# Fitting a helical minibinder to a pRiA4b Orf3-like protein

A phenylalanine in a loop, just past a short helix, is the landmark of this site on the plasmid pRiA4b Orf3-like domain-containing protein from Alphaproteobacteria. The starting design, a 94-residue minibinder, gathered side chains from two of its helices around that ring. All the structures and outcomes here are model predictions, and none has been checked by experiment.

Target sequence: MAFGGDSAPSRVWQEPNAVQIHVTLEDIEPPIWRRLVVPIPATLADLHRILQAAMGWTDSHLYQFEIGGLRFGDIENLNQYRFQGDAQAFDASEVRLRDFIFQCNNQPVFHYVYDFGDDWRHRVALEKLLSLLPAPKVATCVDGARCCPPEDVGGPPGYFEFLRVLITPEPDEIEEQRHLKRWSGGKFNPERFDVIKTDKEVRRALRKGRVP

Starting binder sequence: MEEEIEQLEEDLEELQEEVAEIASEGGSDEDLEELFRLLEEFMIEVDLSDEEREELREIRERHSPANPRKALIIFFAFLWQVLQEKADEARRRR

Structure prediction before any mutation:
Amino acid sequence: MAFGGDSAPSRVWQEPNAVQIHVTLEDIEPPIWRRLVVPIPATLADLHRILQAAMGWTDSHLYQFEIGGLRFGDIENLNQYRFQGDAQAFDASEVRLRDFIFQCNNQPVFHYVYDFGDDWRHRVALEKLLSLLPAPKVATCVDGARCCPPEDVGGPPGYFEFLRVLITPEPDEIEEQRHLKRWSGGKFNPERFDVIKTDKEVRRALRKGRVP
Amino acid sequence: MEEEIEQLEEDLEELQEEVAEIASEGGSDEDLEELFRLLEEFMIEVDLSDEEREELREIRERHSPANPRKALIIFFAFLWQVLQEKADEARRRR
């Protein structure tokens, strides 16, 4: 044991194996956000599944990541939408989150867009690198705030209208209010966030994937 | 300074289309190497720090032997980010 003056960091800590990210759904106030810990080997396709689980959405629409001026997603579907000089998209299953983690601290802040009709845009910010023991094989959710908007509600403008009718309907909107309550499951609460439930879903996201 | 950065942004956007086409549609090794040369010429015009230059070299070393298309994609994405940061700094100084 040679540790008298050894204050050097453990060599185990020089190789990160996970990243903590902060994901904010844009154009909604107060913010809807999630803090996640993602294994570095995850592909961007894996990250999409993790984000769907973190938001409680159903993976029923197209998505893309926007990193470094480039688009990544499900190329068979995204390249059908390539019009008017749009750059061709790249396969999200062929790149990893770690491919965009740079040693010089010029790490990208990137965007995740889900449902091009509703245009749910998320800012994804890399917060810090982690060296966990054992190296994680699944993602986790460690914190967050607020319920995500219901799927297909109509993006941020539709969500604000949805909330308005739920909370302060006009007199001629009472039937619409009842319909929206049923449509959103009867118990929608914009302020509720259950980190334990969300973490359980996030831990399962990659099990549904192609490869462990 | 701002006008130079705007021109560099336009030049990089033109290269984006070539990168996307060749990297995703499987251009020849010669096509990929030519794009790397064009990007390296572009880098001379961008005022990169020593750390940024080292990052670009490491991207090529890490990925090029096995997957030069992926190396090109990540190389381009890093360069784009650097230029956007320089453009943002220039706009803030107005």

The ring was target F102, approached by E55 and I59 from binder helix 3 and by I74 and F78 from helix 4. The rest of helix 4 lay across target F100, the strand residues L70 and F72, and the glycines G68 and G69. Binder helix 1 reached the target loop bearing Q88 and F90.

Each round mutated the best binder so far, called the reference, and was compared with it.

## Round 1: K70L

Carrying K70L, the binder was predicted to bind about as well as the reference, which was kept. Binder K70, on helix 4, had rested against target V95 and formed a salt bridge with D99, while lying near the like charge of R96. Leucine kept only the V95 contact. Losing an attraction and a repulsion together may have evened out, or the exposed salt bridge may have been worth little.

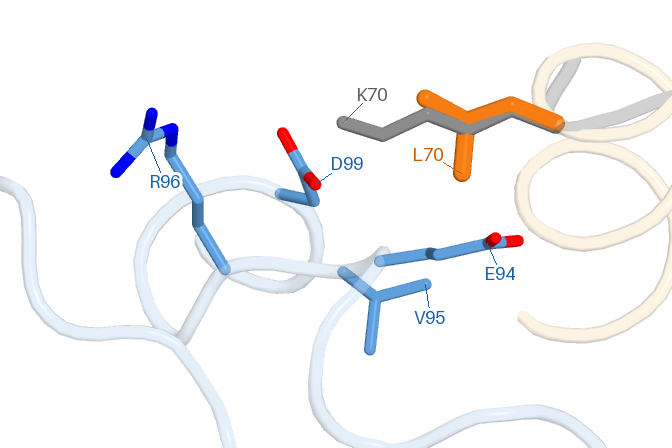
K70L beside target E94, V95, R96 and D99, with the old side chain in gray, the new one in orange and target residues in blue. These views use one predicted model apiece and draw its polar contacts as dashes; a bond that most other predictions lack is treated as absent in the text.

## Round 2: K70H and W80S

Due to K70H and W80S, the modelled interaction was undermined, and the pair was dropped. Histidine still touched target V95 and replaced the salt bridge to D99 with a hydrogen bond. Further along helix 4, the tryptophan had covered target G68 and G69, whereas serine reached only G68. Glycines leave their backbone open to a flat ring, so losing that cover was a plausible cost, though the two mutations could not be separated.

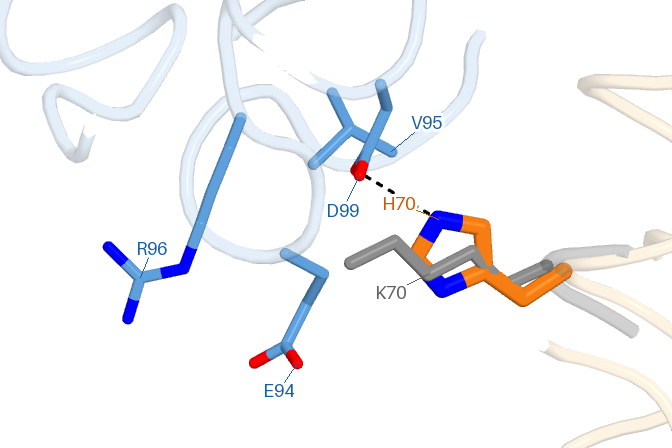
K70H with target E94, V95, R96 and D99.

## Round 3: E58R

Judged against the reference, E58R conferred no clear change in predicted binding and was not retained. The glutamate on binder helix 3 had only grazed target Q103. Arginine lay more fully against it but made no hydrogen bond or salt bridge. Such indifference to a charge reversal suggested a position on the rim of the interface.

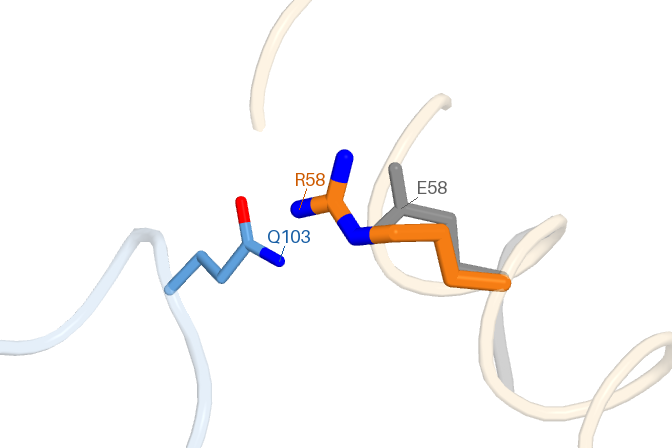
E58R next to target Q103.

## Round 4: F78L and Q81E

With F78L and Q81E, the binder was probably neither stronger nor weaker, so the reference stood. On helix 4, F78 had touched target F102 and C104, while leucine touched F100 and F102. Binder Q81 had just brushed target F102 and P108, and glutamate instead settled against G68, hydrogen bonding to its backbone. Around the F102 ring, binder L56 and V82 made new contacts as I74 lost its own, which looked like an even trade.

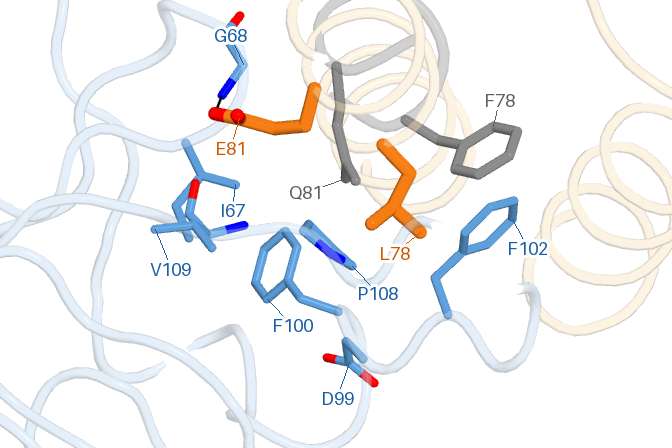
F78L and Q81E among target G68, F100, F102 and P108.

## Round 5: Q16W and E52Q

Q16W and E52Q undermined the predicted interaction and were discarded. On binder helix 1, Q16 had hydrogen bonded to the backbone of target G69, and tryptophan exchanged that bond for contact with L70 and F90. On helix 3, E52 had lacked a steady partner, whereas glutamine met target C104 and hydrogen bonded to N105. Binder F78 and E85 also gained contacts along that loop. The lost backbone bond may have mattered, but this larger set of contacts offered no clear explanation.

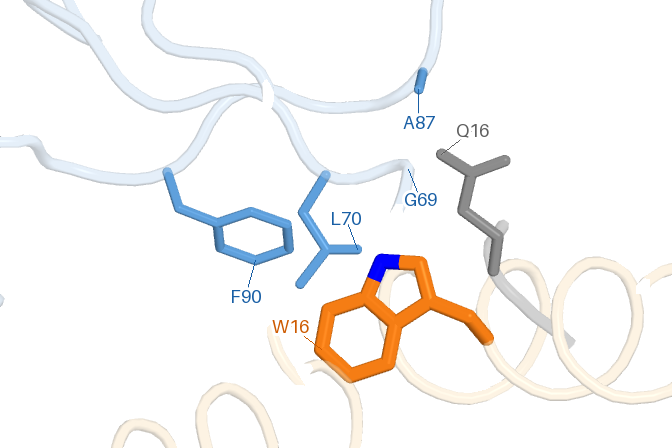
Q16W near target G69, L70, A87 and F90.

## Round 6: I74H

Relative to the reference, I74H greatly diminished predicted binding and was rejected. The isoleucine on helix 4 had fitted against target D99 and F102. Histidine touched D99 and F100 but lost F102. The likely problem was a flat, polar ring where a branched hydrocarbon had suited the greasy surroundings, since burying a polar group is costly unless it finds a hydrogen bond partner.

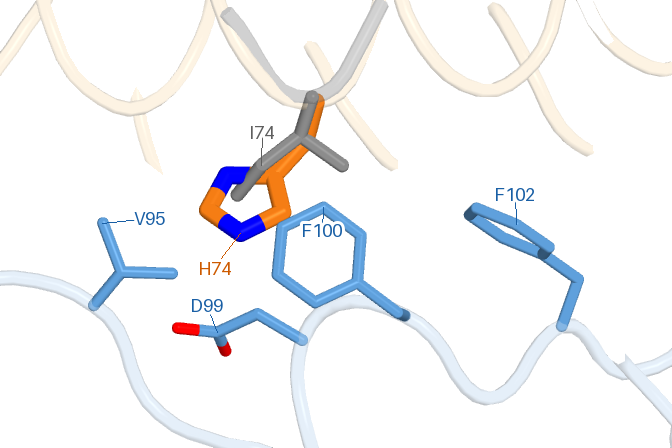
I74H among target V95, D99, F100 and F102.

## Round 7: K70R

Carrying K70R, the binder was probably weaker than the reference, and the lysine stayed. Arginine preserved the charge and the contact with target V95, but not the salt bridge to D99. That loss alone could not explain the result, because leucine had given up the same bridge without penalty. Perhaps the bulkier charged tip was harder to accommodate, though the contacts did not settle it.

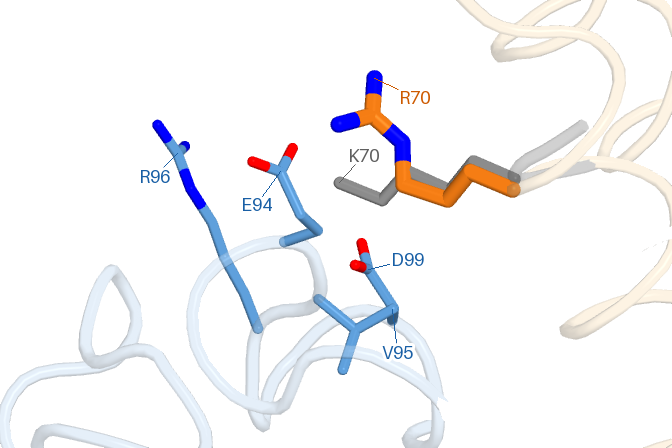
K70R alongside target E94, V95, R96 and D99.

## Round 8: E21L and I59W

Due to E21L and I59W, the computed interaction was weakened, and neither was kept. Position 21 on binder helix 1 had no lasting contact with the target before or after. On helix 3, tryptophan leaned on target F102 as isoleucine had, while binder L56, I73 and F78 picked up contacts elsewhere. Crowding by the larger ring was conceivable, but the contacts revealed no fault, and an effect of E21L on the binder itself could not be excluded.

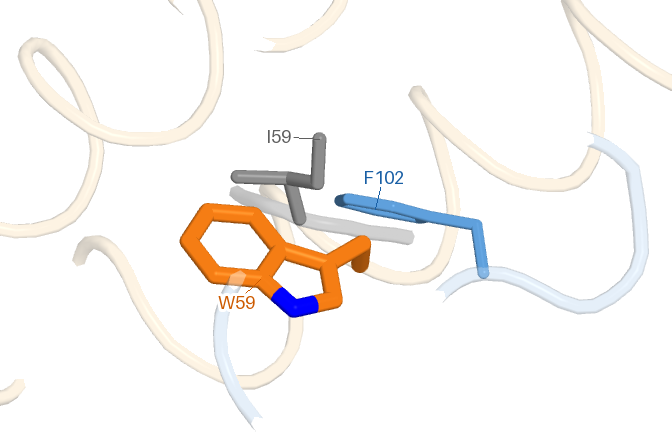
I59W against target F102.

## Round 9: Q81I

Judged against the reference, Q81I conferred improved predicted binding, and this design became the new reference. Where glutamine on helix 4 had skimmed target F102 and P108, isoleucine made firm contact with both G68 and F102. Binder E55 gave up a contact with target C104. The gain probably came from placing a compact nonpolar side chain between the glycine loop and the aromatic ring, extending the hydrophobic face of the helix.

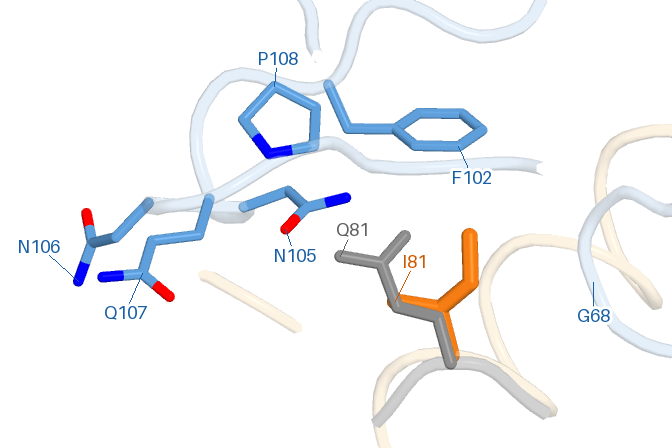
Q81I with target G68, F102 and the loop from N105 to P108.

## Round 10: F78I and I81Q

Carrying F78I and I81Q, the binder was expected to be no different from the reference, which therefore kept F78 and I81. Isoleucine at 78 touched target F100 and F102 rather than F102 and C104, much as leucine had. The restored glutamine left G68 and F102 and hydrogen bonded to the backbone of target V109. Undoing Q81I might have been expected to cost something. The new bond or F78I may have compensated, so the advantage of I81 could depend on its neighbours.

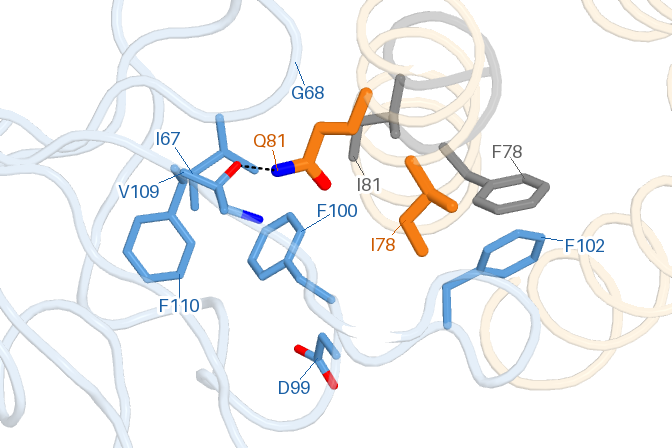
F78I and I81Q among target G68, F100, F102 and V109.

## Round 11: A77Y

A77Y undermined the modelled interaction and was set aside. The alanine, in the middle of helix 4, had sat against target F100. Tyrosine spread across I67, G68, F100 and F102, but binder W80 lost target G69 and binder I81 lost G68. The large ring seemed to win its contacts at the expense of its neighbours, as if propping the helix away from the glycines.

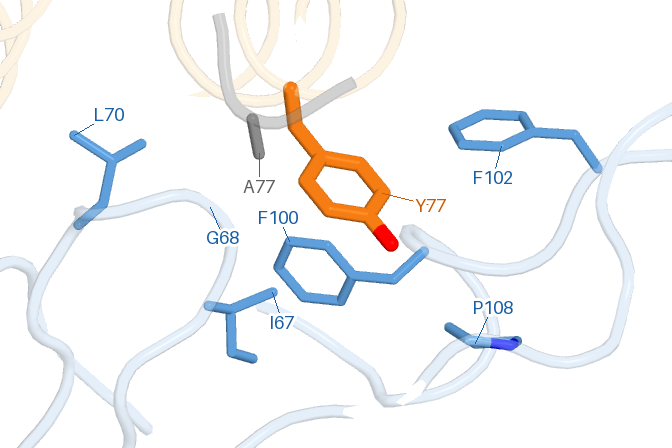
A77Y surrounded by target I67, G68, F100 and F102.

## Round 12: I73W and W80N

Compared with the reference, I73W and W80N sharply reduced predicted binding, and both were dropped. Binder I73, on helix 4, had nestled against target F72 and F90. Tryptophan kept F90 but exchanged F72 for V95. Asparagine at 80 hydrogen bonded to the backbone of target G68 and left G69 uncovered, while binder I81 lost target F102. Either mutation could have been responsible, although this was the second predicted loss involving a small polar replacement for W80.

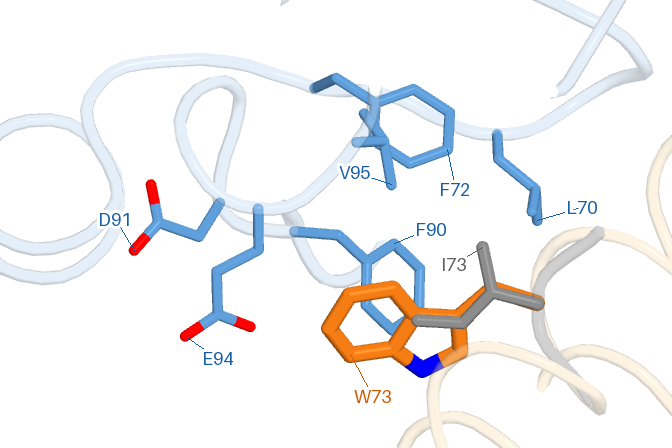
I73W near target F72, F90, E94 and V95.

## Round 13: K70R and A77M

With K70R and A77M, the binder was probably far weaker, and the reference was unchanged. Arginine left target V95 and D99 for E94, and methionine reached beyond F100 to I67 and F72. The whole binder shifted, breaking the hydrogen bond from its E55 to the target Q103 backbone and pulling I74 off target F102 and W80 off G69. K70R had already been unfavorable alone, and extra bulk at 77 plausibly compounded the damage.

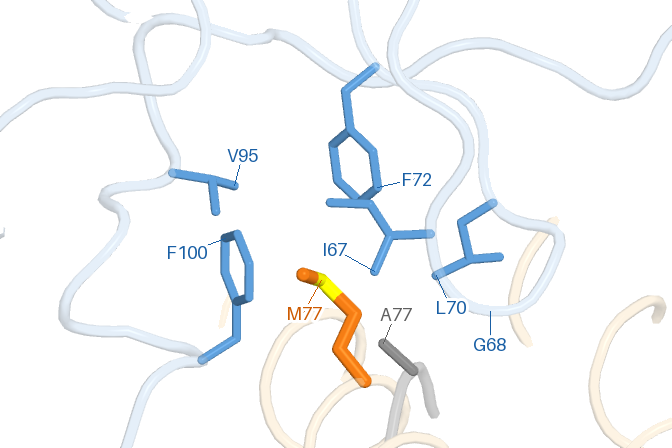
A77M among target I67, L70, F72 and F100.

## Round 14: E55N and I74N

Due to E55N and I74N, the predicted interaction was severely undermined, and the pair was rejected. No reliable bound arrangement emerged, so there were no new contacts to read. In the reference, binder E55 lay against target F102 and hydrogen bonded to the backbone of Q103 and C104, while I74 touched D99, F100 and F102. A polar residue at 74 probably hurt, as histidine had, and the shorter side chain at 55 may have been unable to reach the loop.

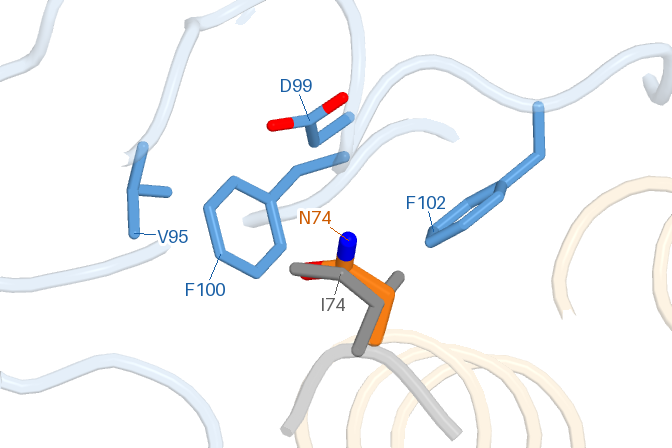
I74N with target V95, D99, F100 and F102.

## Round 15: E52M and A77V

Judged against the reference, E52M and A77V conferred diminished binding in the model and were not carried forward. On helix 3, methionine touched target Q103 where glutamate had touched C104. Valine at 77 added target I67 and F72 to F100, but binder I81 lost both G68 and F102. E52M may have contributed, yet every enlargement of A77 had now coincided with lost contacts for its helix 4 neighbours, suggesting little room beyond a methyl group.

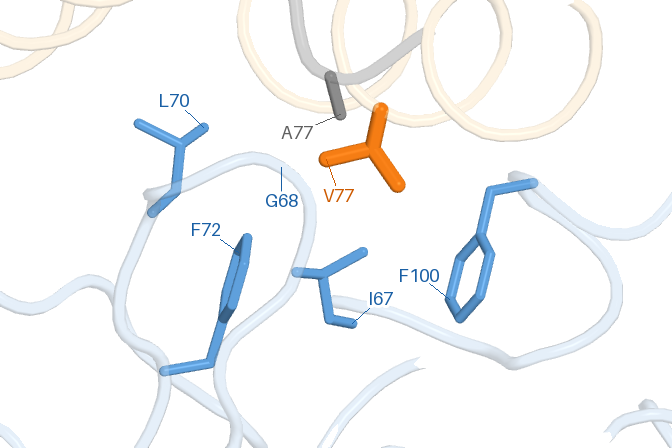
A77V against target I67, F72 and F100.

## Round 16: S24L

Carrying S24L, the binder was predicted to match the reference, so the serine remained. On helix 1, it had hydrogen bonded to target Q88, whereas leucine rested against Q88 and F90. A modest nonpolar contact apparently made up for a hydrogen bond at this edge of the site.

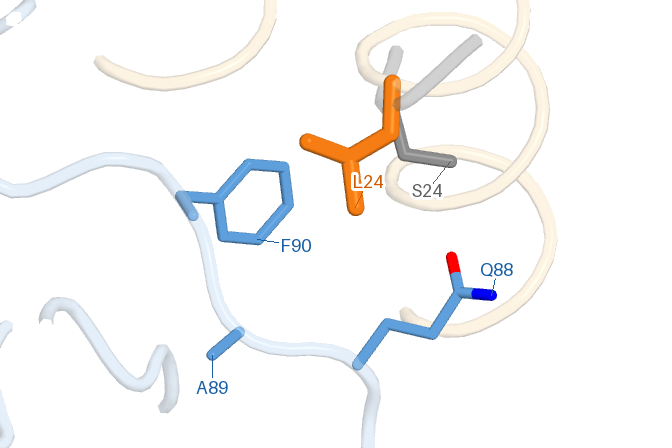
S24L beside target Q88, A89 and F90.

## Round 17: Q16F and E55Y

Q16F and E55Y badly weakened the computed interaction and were discarded. Binder Q16 touched target L70 in this reference, and phenylalanine added G69. Tyrosine at 55 stayed on target F102 but traded the backbone hydrogen bonds at Q103 and C104 for one at R98. The binder moved, forming a salt bridge from its R62 to target D99 while I59 lost target F102 and K70 lost V95. This hinted that E55 helped position helix 3, although Q16F could have shared the blame.

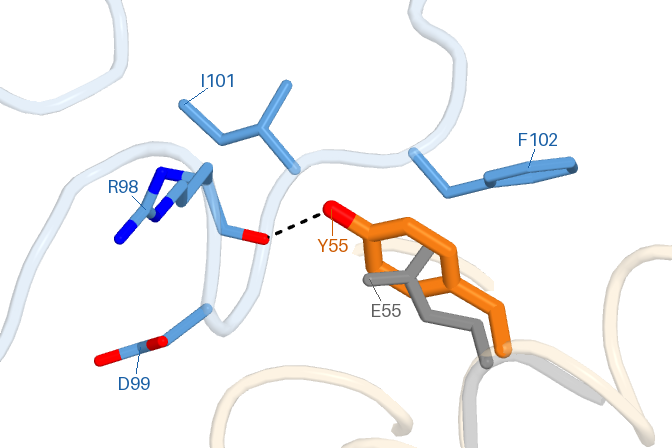
E55Y with target R98, D99, I101 and F102, the old binder being superposed on the new pose.

## Round 18: Q16R and A20I

Relative to the reference, Q16R and A20I conferred improved predicted binding, and both were adopted. On helix 1, arginine replaced the glutamine's contact with target L70 by a hydrogen bond to the G69 backbone, the partner Q16 had in the starting design. One turn along, alanine had touched only target F90, while isoleucine reached L70, Q88 and F90. A long hydrogen bond donor and a better filled hydrophobic gap both made chemical sense, but neither was tested alone.

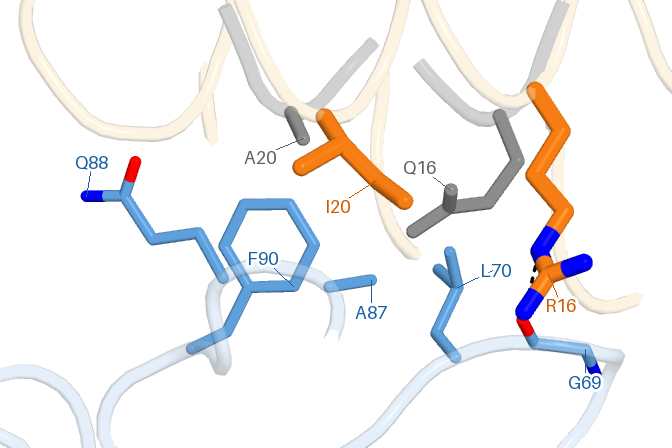
Q16R and A20I with target G69, L70, Q88 and F90.

## The final design

The best design was that of round 18, which differed from the start by Q16R, A20I and Q81I. It was predicted to bind far better than the starting binder, with a confidently modelled interface.

Final binder sequence: MEEEIEQLEEDLEELREEVIEIASEGGSDEDLEELFRLLEEFMIEVDLSDEEREELREIRERHSPANPRKALIIFFAFLWIVLQEKADEARRRR

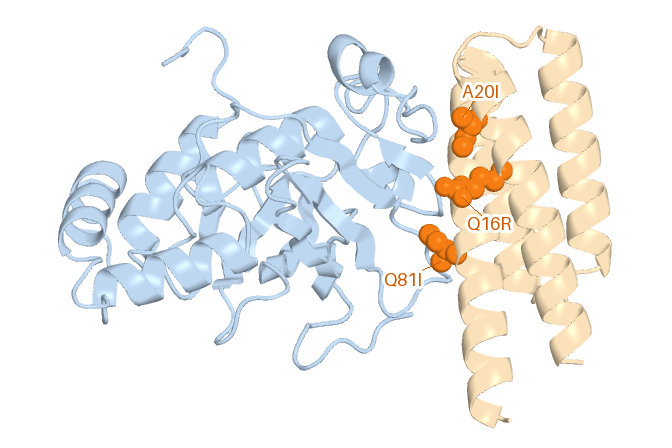
The final complex, with the target in pale blue, the binder in pale orange and side chains that differ from the start as orange spheres.

## What this target wants from a binder

The predictions favored a closely fitted hydrophobic face on binder helix 4. It had I74 against target F100 and F102, a small A77 over F100, and I81 between G68 and F102. Position 78 appeared to accept aliphatic as well as aromatic side chains. I73 against target F72 and F90, W80 over the glycines and I59 beside F102 looked worth keeping, though each was changed only alongside another mutation.

Around that face, the models favored polar side chains that reached the target backbone, with binder E55 at Q103 and R16 at G69, the latter together with a branched nonpolar residue at 20 against L70 and F90. Binder positions 24 and 58 tolerated the changes tried, and 70 accepted lysine or leucine.

The predictions argued most clearly against a polar residue at 74, added bulk at 77 and arginine at 70. Aromatic replacements at 16, 55, 59 and 73, and small polar ones at 80, appeared only in pairs predicted to bind worse. Extra contacts were no guarantee of better predicted binding, particularly when they displaced neighbours that already fitted.